# Fitting a minibinder to a universal stress protein

The site on this universal stress protein mixes greasy side chains, polar backbone groups and charged lysines. Covering such a surface poses a chemical problem: burying hydrocarbon is favorable, but each polar group stripped of water needs a new partner.

Target sequence: MLKRILIAVDGSDHAHKALEQAVVLAESLKQPASLIIVHVNPSISLNEPALGVDLEARIAEEGQHIIQPVNELLAARSVHYETLLIAGDPVNEICRVAKDRSCDLIVMGTAGKSMLAEIVVGSVSHGVLKHAGCPVITVK

Starting minibinder, 69 residues: MNLNIMIALPLEDGPLYIEREGNKLTVKSEDPNFKKAIAEIKEKVKKFFEELMDDFKFDPDDLDFEFKQ

Structure prediction before any mutation:
């Protein structure tokens, strides 16, 4: 029984498609599932503590840019959702939140474009597929 | 869900990787006992899709399974 679905978003078209499919899935369930929309800002994991930089403000500004389309999509929907803006390694943080919040499913976009004609799984989605403790769906 | 998707199911013996293309499911595993447990694995995959697709017009028994290692 799906009760809690994590959706990872990064502002890409693939992530938006994944969110749309997760909403359709949640609306089709016999019992309502809640959504946890997560954006992980990887820039913080690459930076030393910067001289005088307000990291919380930077995370919030970038996070609002990513989350605004989520709020617009869900404004007319009856699904329960919350949003999380986190700094760190995306693979580790997505898997950690899924475990800590007892998520039953992770949904995320395939991050990549490819010069090959095949489906390309980005490094974040590949890492989540390998390390998550619950089922993971990637949407192209 | 009619999209081409990739699914990872975490099991005790390691993850199953499921690629869907239309009605074809390709199930992959690195578990050395994968071939010995195909019937059990098929039932677990069907159960997952039944729970996921219960409210969709989709019959899990119409899936064309392919098992690879």
């Amino acid at each position: 029984m799906l009760k809690r679905i994590l959706i990872a978003v990064d502002g890409s078209d693939h992530a938006h498609k994944a969110l749309e499919q997760a909403v359709v899935l949640a609306e089709s369930l016999k019992q309502p599932a809640s959504l946890i929309i997560v954006h992980v800002n990887p820039s913080i994991s690459l930076n030393e503590p910067a001289l005088g930089v307000d990291l919380e403000a930077r995370i919030a500004e970038e996070g609002q840019h990513i989350i605004q389309p989520v709020n617009e999509l869900l404004a007319a929907r009856s699904v329960h959702y919350e949003t999380l803006l986190i700094a760190g390694d995306p693979v580790n943080e997505i898997c950690r939140v899924a475990k800590d919040r007892s998520c039953d499913l992770i949904v995320m976009g395939t991050a990549g474009k490819s010069m090959l004609a095949e489906i390309v799984v980005g490094s974040v989605s590949h890492g989540v597929l390998k390390h998550a403790g619950c089922p993971v769906i990637t949407v192209k | 869900m009619n999209l081409n998707i990739m699914i990872a199911l975490p099991l005790e013996d390691g993850p199953l990787y499921i690629e869907r293309e239309g009605n074809k499911l390709t199930v992959k595993s690195e578990d050395p006992n994968f071939k010995k447990a195909i019937a059990e694995i098929k039932e677990k995959v069907k159960k997952f899709f039944e729970e996921l697709m219960d409210d969709f017009k989709f019959d899990p028994d119409d899936l064309d399974f392919e098992f690879k290692q």

All structures and outcomes here are computed predictions, with no affinity measurements behind them. Each mutant is compared with its parent, the best design so far, and every replacement is in the binder.

## 1. Alanine 8 to valine, leucine 52 to phenylalanine

Ala8 lies in the first strand and Leu52 in the helix. The starting design has no reliable placement on the target, so their contacts are unknown. Enlarging both is predicted to be damaging. The mutant also lacks a dependable pose, leaving no contacts to explain the result.

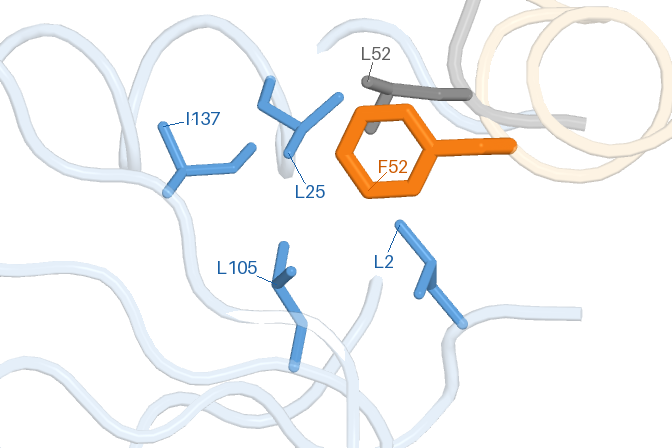
Leucine 52 to phenylalanine, with the old side chain gray, the new one orange, and target Leu2, Leu25, Leu105 and Ile137 blue. Each close-up shows one of several predicted models, with close polar atoms joined by dashes; the text goes by what most predictions agree on, which may be fewer bonds.

## 2. Isoleucine 5 to leucine, leucine 52 to arginine, phenylalanine 56 to lysine

Ile5 in the first strand, Leu52 in the helix and Phe56 in a loop have no assignable partners. The combination is predicted to be damaging. Docking stays uncertain, so the added positive charges are only suspects.

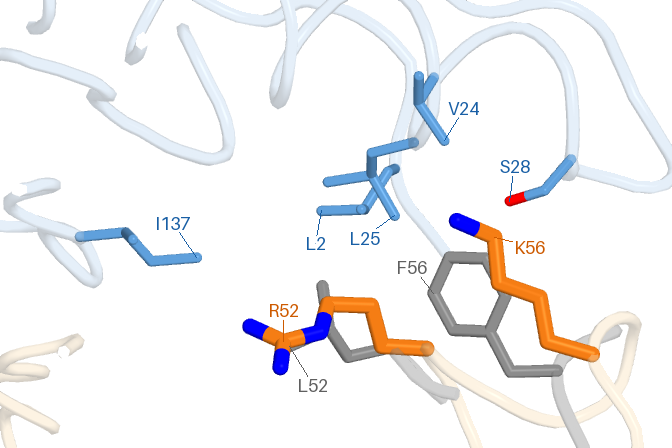
Leucine 52 to arginine and phenylalanine 56 to lysine, with target Leu2, Val24, Leu25, Ser28 and Ile137.

## 3. Alanine 8 to methionine, proline 10 to leucine

Ala8 and Pro10, both of unknown contacts, give way to longer nonpolar side chains on the first strand. This pair is predicted to be damaging. No trustworthy pose emerges to show why.

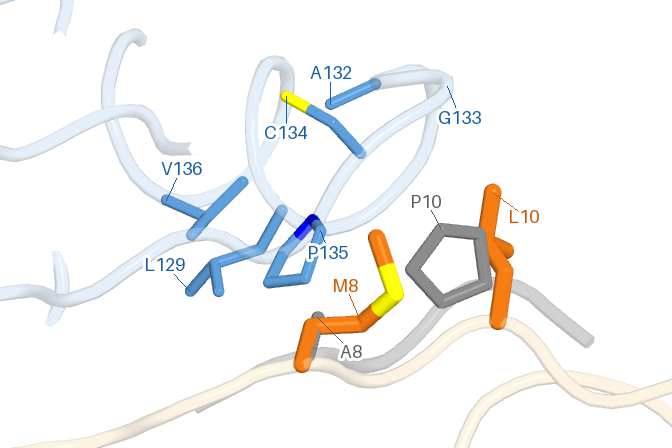
Alanine 8 to methionine and proline 10 to leucine, with target Leu129 and Ala132 through Val136.

## 4. Phenylalanine 56 to glutamine

Phe56, with no established partner, trades its aromatic ring for a polar amide. The replacement is predicted to be advantageous, and this mutant becomes the parent.

The binder now adopts a credible pose, with its first strand paired against a target strand. Gln56 only grazes target Ser28, so direct contact explains little. Removing an exposed greasy ring may disfavor competing arrangements.

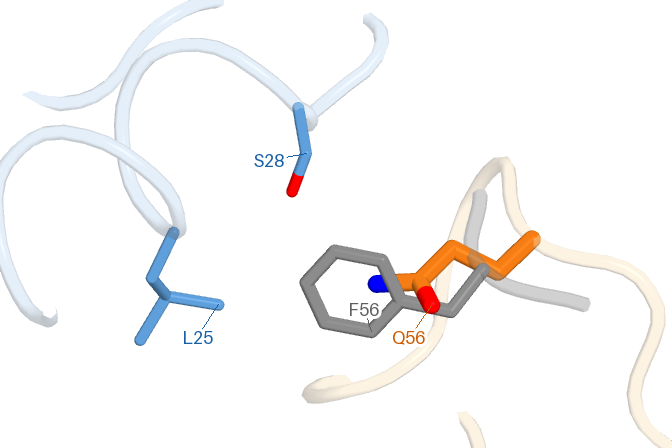
Phenylalanine 56 to glutamine, with target Leu25 and Ser28.

## 5. Isoleucine 5 to leucine, alanine 8 to threonine, proline 15 to isoleucine

Ile5 rests against target Ile137 and Val139. Ala8 touches target Leu129 and shares a backbone hydrogen bond with target Val136, while Pro15, in the second strand, brushes target Leu129 and Lys130. Together, the replacements are predicted to be damaging. The pose becomes unreliable, perhaps because branched threonine crowds the strand pairing or the loss of proline loosens the fold.

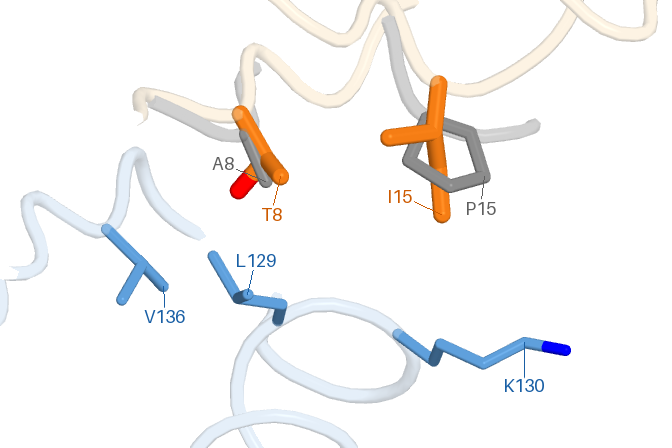
Alanine 8 to threonine and proline 15 to isoleucine, with target Leu129, Lys130 and Val136.

## 6. Phenylalanine 48 to tyrosine

Phe48 reaches from the helix to target Leu105 and Pro135. Adding a hydroxyl to its ring is predicted to be severely damaging. The binder no longer docks convincingly, which suggests that this nonpolar patch has neither room nor a hydrogen-bond partner for the new group.

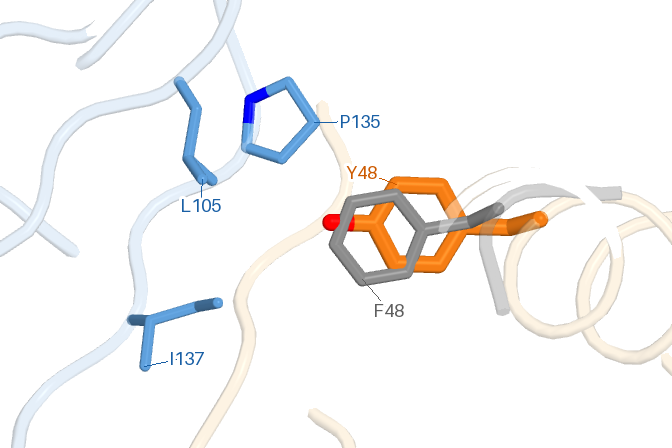
Phenylalanine 48 to tyrosine, with target Leu105, Pro135 and Ile137.

## 7. Asparagine 4 to tyrosine, alanine 8 to leucine

On the first strand, Asn4 lightly contacts target Thr138, Val139 and Lys140, and Ala8 meets target Leu129 and Val136. The larger pair is predicted to be strongly damaging, and no clear placement survives. Crowding at position 8 is plausible, though Tyr4 could also be responsible.

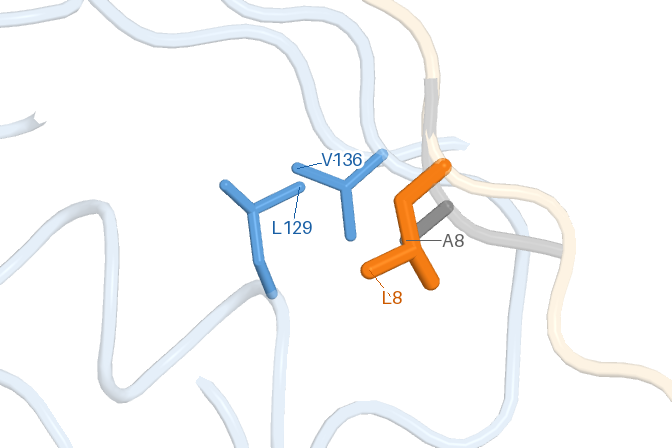
Alanine 8 to leucine, with target Leu129 and Val136.

## 8. Aspartate 54 to glycine, glutamine 56 to threonine

In the loop after the helix, Asp54 lies against target Leu29 and Lys30 and hydrogen-bonds to the latter's backbone. Gln56 skims target Ser28. These replacements are predicted to be tolerated, with essentially no change, and the parent stays.

Gly54 keeps only faint contacts, Thr56 has no steady ones, and binder Phe48 loses target Leu105. Binder Glu51 may compensate by engaging target Met1 and Leu2, including a hydrogen bond to the Leu2 backbone.

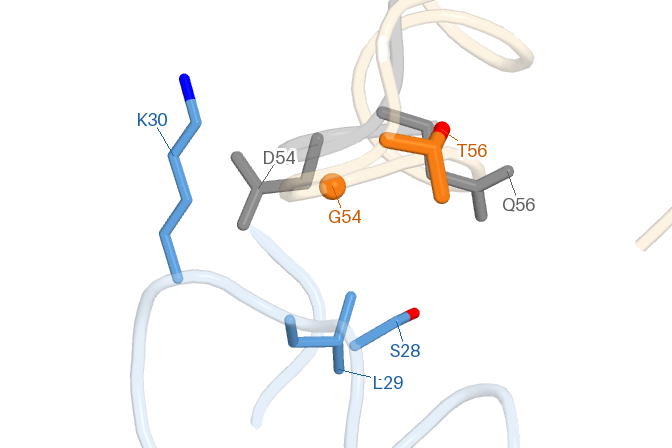
Aspartate 54 to glycine and glutamine 56 to threonine, with target Ser28, Leu29 and Lys30.

## 9. Proline 10 to isoleucine, tyrosine 17 to glutamate, aspartate 54 to tyrosine

Pro10 nestles against target Gly133, Cys134 and Pro135. Tyr17, in the second strand, covers target Leu129, and Asp54 meets target Leu29 and Lys30. Replacing all three is predicted to be highly damaging, leaving the pose unresolved. A charge beside target Leu129 is one likely cost, but the effects cannot be separated.

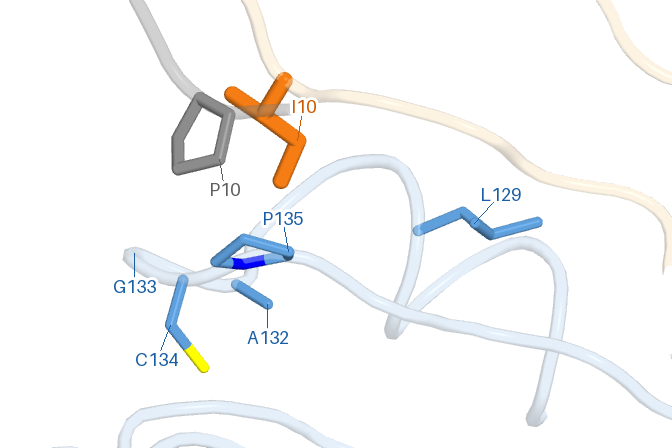
Proline 10 to isoleucine, with target Leu129 and Ala132 through Pro135.

## 10. Phenylalanine 48 to asparagine

The Phe48 ring, seated on target Leu105 and Pro135, becomes a small amide. This is predicted to be severely damaging, and reliable docking is lost. Taken with the tyrosine result, it suggests that the patch needs a fully nonpolar partner.

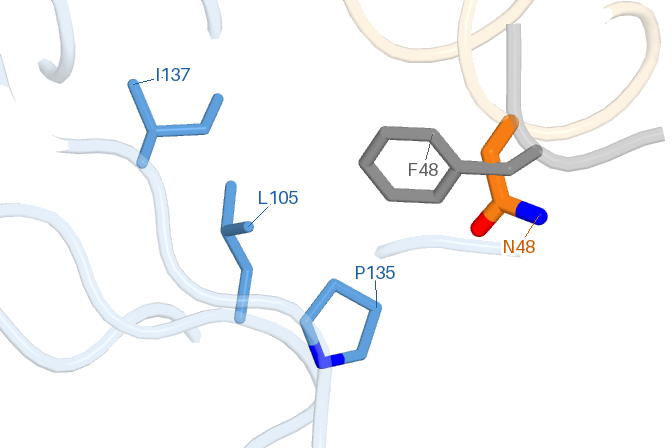
Phenylalanine 48 to asparagine, with target Leu105, Pro135 and Ile137.

## 11. Alanine 8 to serine

Ala8, touching target Leu129 and backbone-paired with target Val136, gains a hydroxyl. The replacement is predicted to be advantageous and is carried forward.

Ser8 keeps both contacts and adds a hydrogen bond to the backbone of target Leu129. Binder Met6 now reaches that leucine too, while binder Ile5 loses target Val139. Serine probably satisfies a backbone group while remaining small enough to fit.

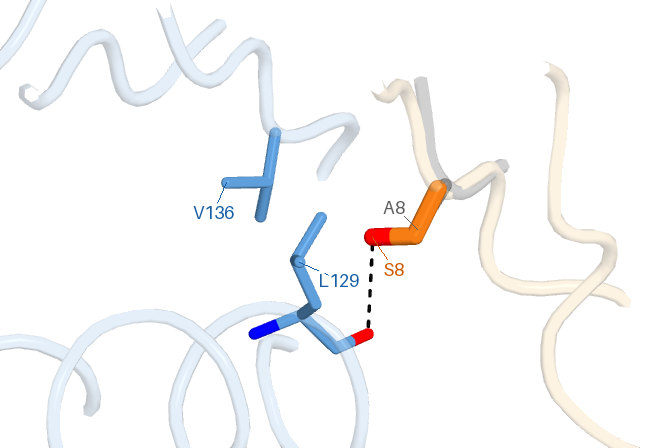
Alanine 8 to serine, with target Leu129 and Val136.

## 12. Leucine 3 to methionine, leucine 52 to proline, glutamine 56 to leucine

Leu3, in the opening loop, contacts target Gln21. Leu52 presses on target Leu25 and Ile137, and Gln56 grazes target Ser28. The set is predicted to be strongly damaging, with no dependable pose remaining. Proline is the chief suspect, because it lacks the amide hydrogen that helical bonding requires.

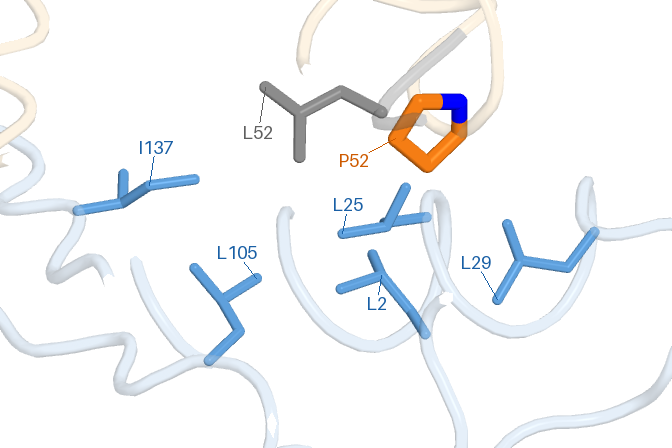
Leucine 52 to proline, with target Leu2, Leu25, Leu29, Leu105 and Ile137.

## 13. Lysine 28 to phenylalanine, glutamate 51 to leucine

Lys28, in the third strand, has no lasting target contact, while Glu51, in the helix, hydrogen-bonds to the backbone of target Met1. Making both nonpolar is predicted to be advantageous, and both replacements enter the parent.

Phe28 lies against target Met115 and Leu116. Leu51 gives up the hydrogen bond and merely brushes target Met1, Leu2 and Leu29. The new aromatic packing offers a plausible reason, although neither replacement is tested alone.

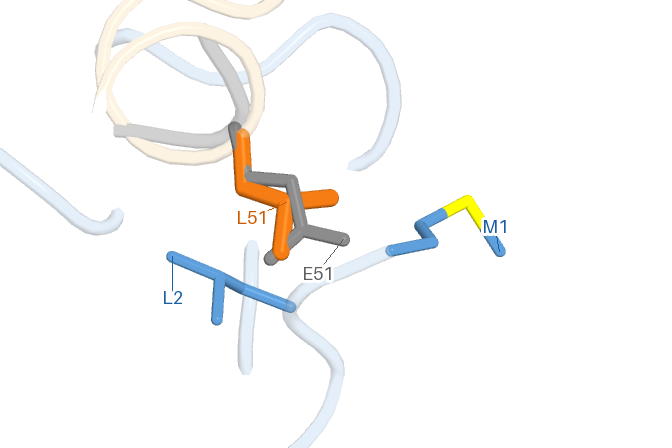
Glutamate 51 to leucine, with target Met1 and Leu2.

## 14. Isoleucine 5 to leucine, methionine 6 to leucine, glutamate 19 to aspartate

Ile5 touches target Ile137. Its neighbor Met6 contacts target Ser114, Met115 and Leu129 and bonds through its backbone to target Thr138. Glu19, in the second strand, hydrogen-bonds to target Ser114. These conservative replacements are predicted to be advantageous, and all are kept.

Leu5 spans target Ile137 and Val139. Leu6 meets target Ile119 and Leu129 with its backbone bonds intact. Asp19 touches target Ile119 and forms a salt bridge with target Lys140. Elsewhere in the binder, Ile7 gains target Ile137, Phe28 gains target Ile119, and Tyr17 and Phe28 leave target Met115. The benefit may come jointly from this repacking and the new charge pair.

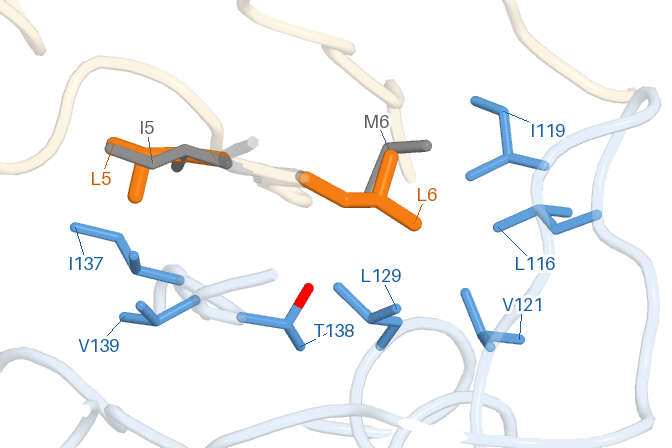
Methionine 6 to leucine and isoleucine 5 to leucine, with target residues including Ile119, Leu129, Ile137, Thr138 and Val139.

## 15. Serine 8 to valine, leucine 9 to tyrosine

Ser8 hydrogen-bonds to the backbones of target Leu129 and Val136, and the adjacent Leu9 leans on target Pro135. This pair of replacements is predicted to be highly damaging.

Val8 and Tyr9 keep the same neighbors, but the hydrogen bond to target Leu129 disappears. Binder Asn4 also loses its backbone bond to target Lys140, and binder Leu6 and Pro15 lose target Leu129 and Lys130, respectively. Extra bulk at either position may displace the strand.

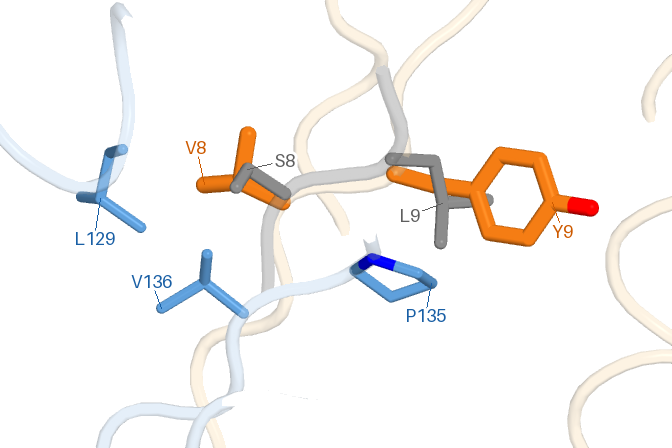
Serine 8 to valine and leucine 9 to tyrosine, with target Leu129, Pro135 and Val136.

## 16. Leucine 6 to isoleucine, leucine 52 to valine

Leu6 contacts target Ile119, Leu129 and Thr138, while Leu52 bridges target Leu25 and Ile137. The replacements are predicted to be tolerated, with a neutral overall effect, so the parent is retained.

Ile6 adds contact with target Lys140, and Val52 keeps only target Leu25. Binder Glu21 gains a salt bridge to target Lys140, and binder Tyr17 reaches target Lys130. Meanwhile, binder Met1 loses target Gln21, and binder Asp54 loses target Leu29 and its hydrogen bond to target Lys30. Gains and losses appear to cancel.

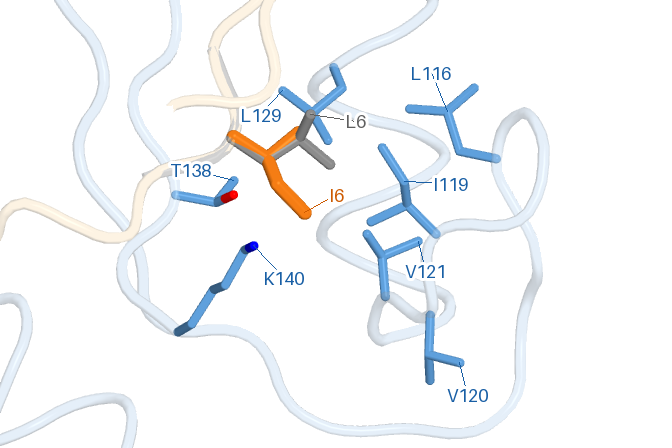
Leucine 6 to isoleucine, with target residues including Ile119, Leu129, Thr138 and Lys140.

## What this target wants from a binder

The best design is mutant 14, predicted to be far better than the start, with a confidently modelled interface. It carries the new residues Leu5, Leu6, Ser8, Asp19, Phe28, Leu51 and Gln56.

Final sequence: MNLNLLISLPLEDGPLYIDREGNKLTVFSEDPNFKKAIAEIKEKVKKFFELLMDDQKFDPDDLDFEFKQ

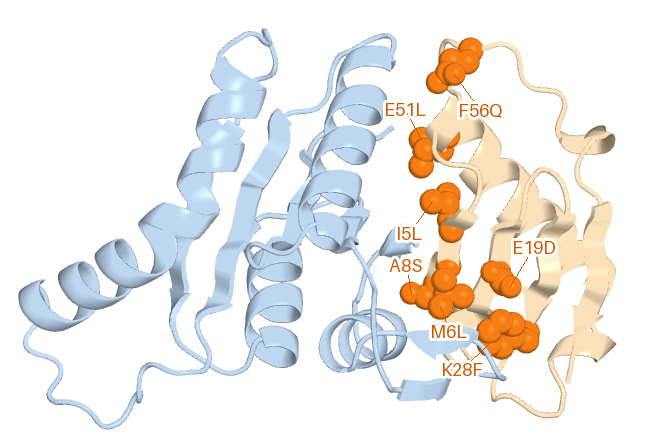
The whole final complex, with the target pale blue, the binder pale orange, and side chains that differ from the start as orange spheres.

The predictions favor a binder strand whose positions 4, 6 and 8 pair with the backbones of target Lys140, Thr138 and Val136. Aliphatic residues at binder positions 5, 6, 7 and 9, along with Pro10, cover the nonpolar surface alongside. Position 8 does best with serine, which is small and can bond to the backbone of target Leu129. Every larger residue tried there accompanies a loss, though always with other replacements.

From the binder's helix, the predictions favor Phe48 against target Leu105 and Pro135, and an aliphatic residue at 52 against target Leu25. On the binder's other strands, they favor aromatic residues at 17 and 28 around target Leu116, and an acid at 19 near target Lys140, although that evidence comes from combined replacements. The loop at binder positions 54 and 56 is more forgiving, with glutamine preferred to phenylalanine at 56.

The clearest thing to avoid is a polar group at position 48. Less directly, the predictions also argue against bulk at 8, charge at 17 and proline at 52.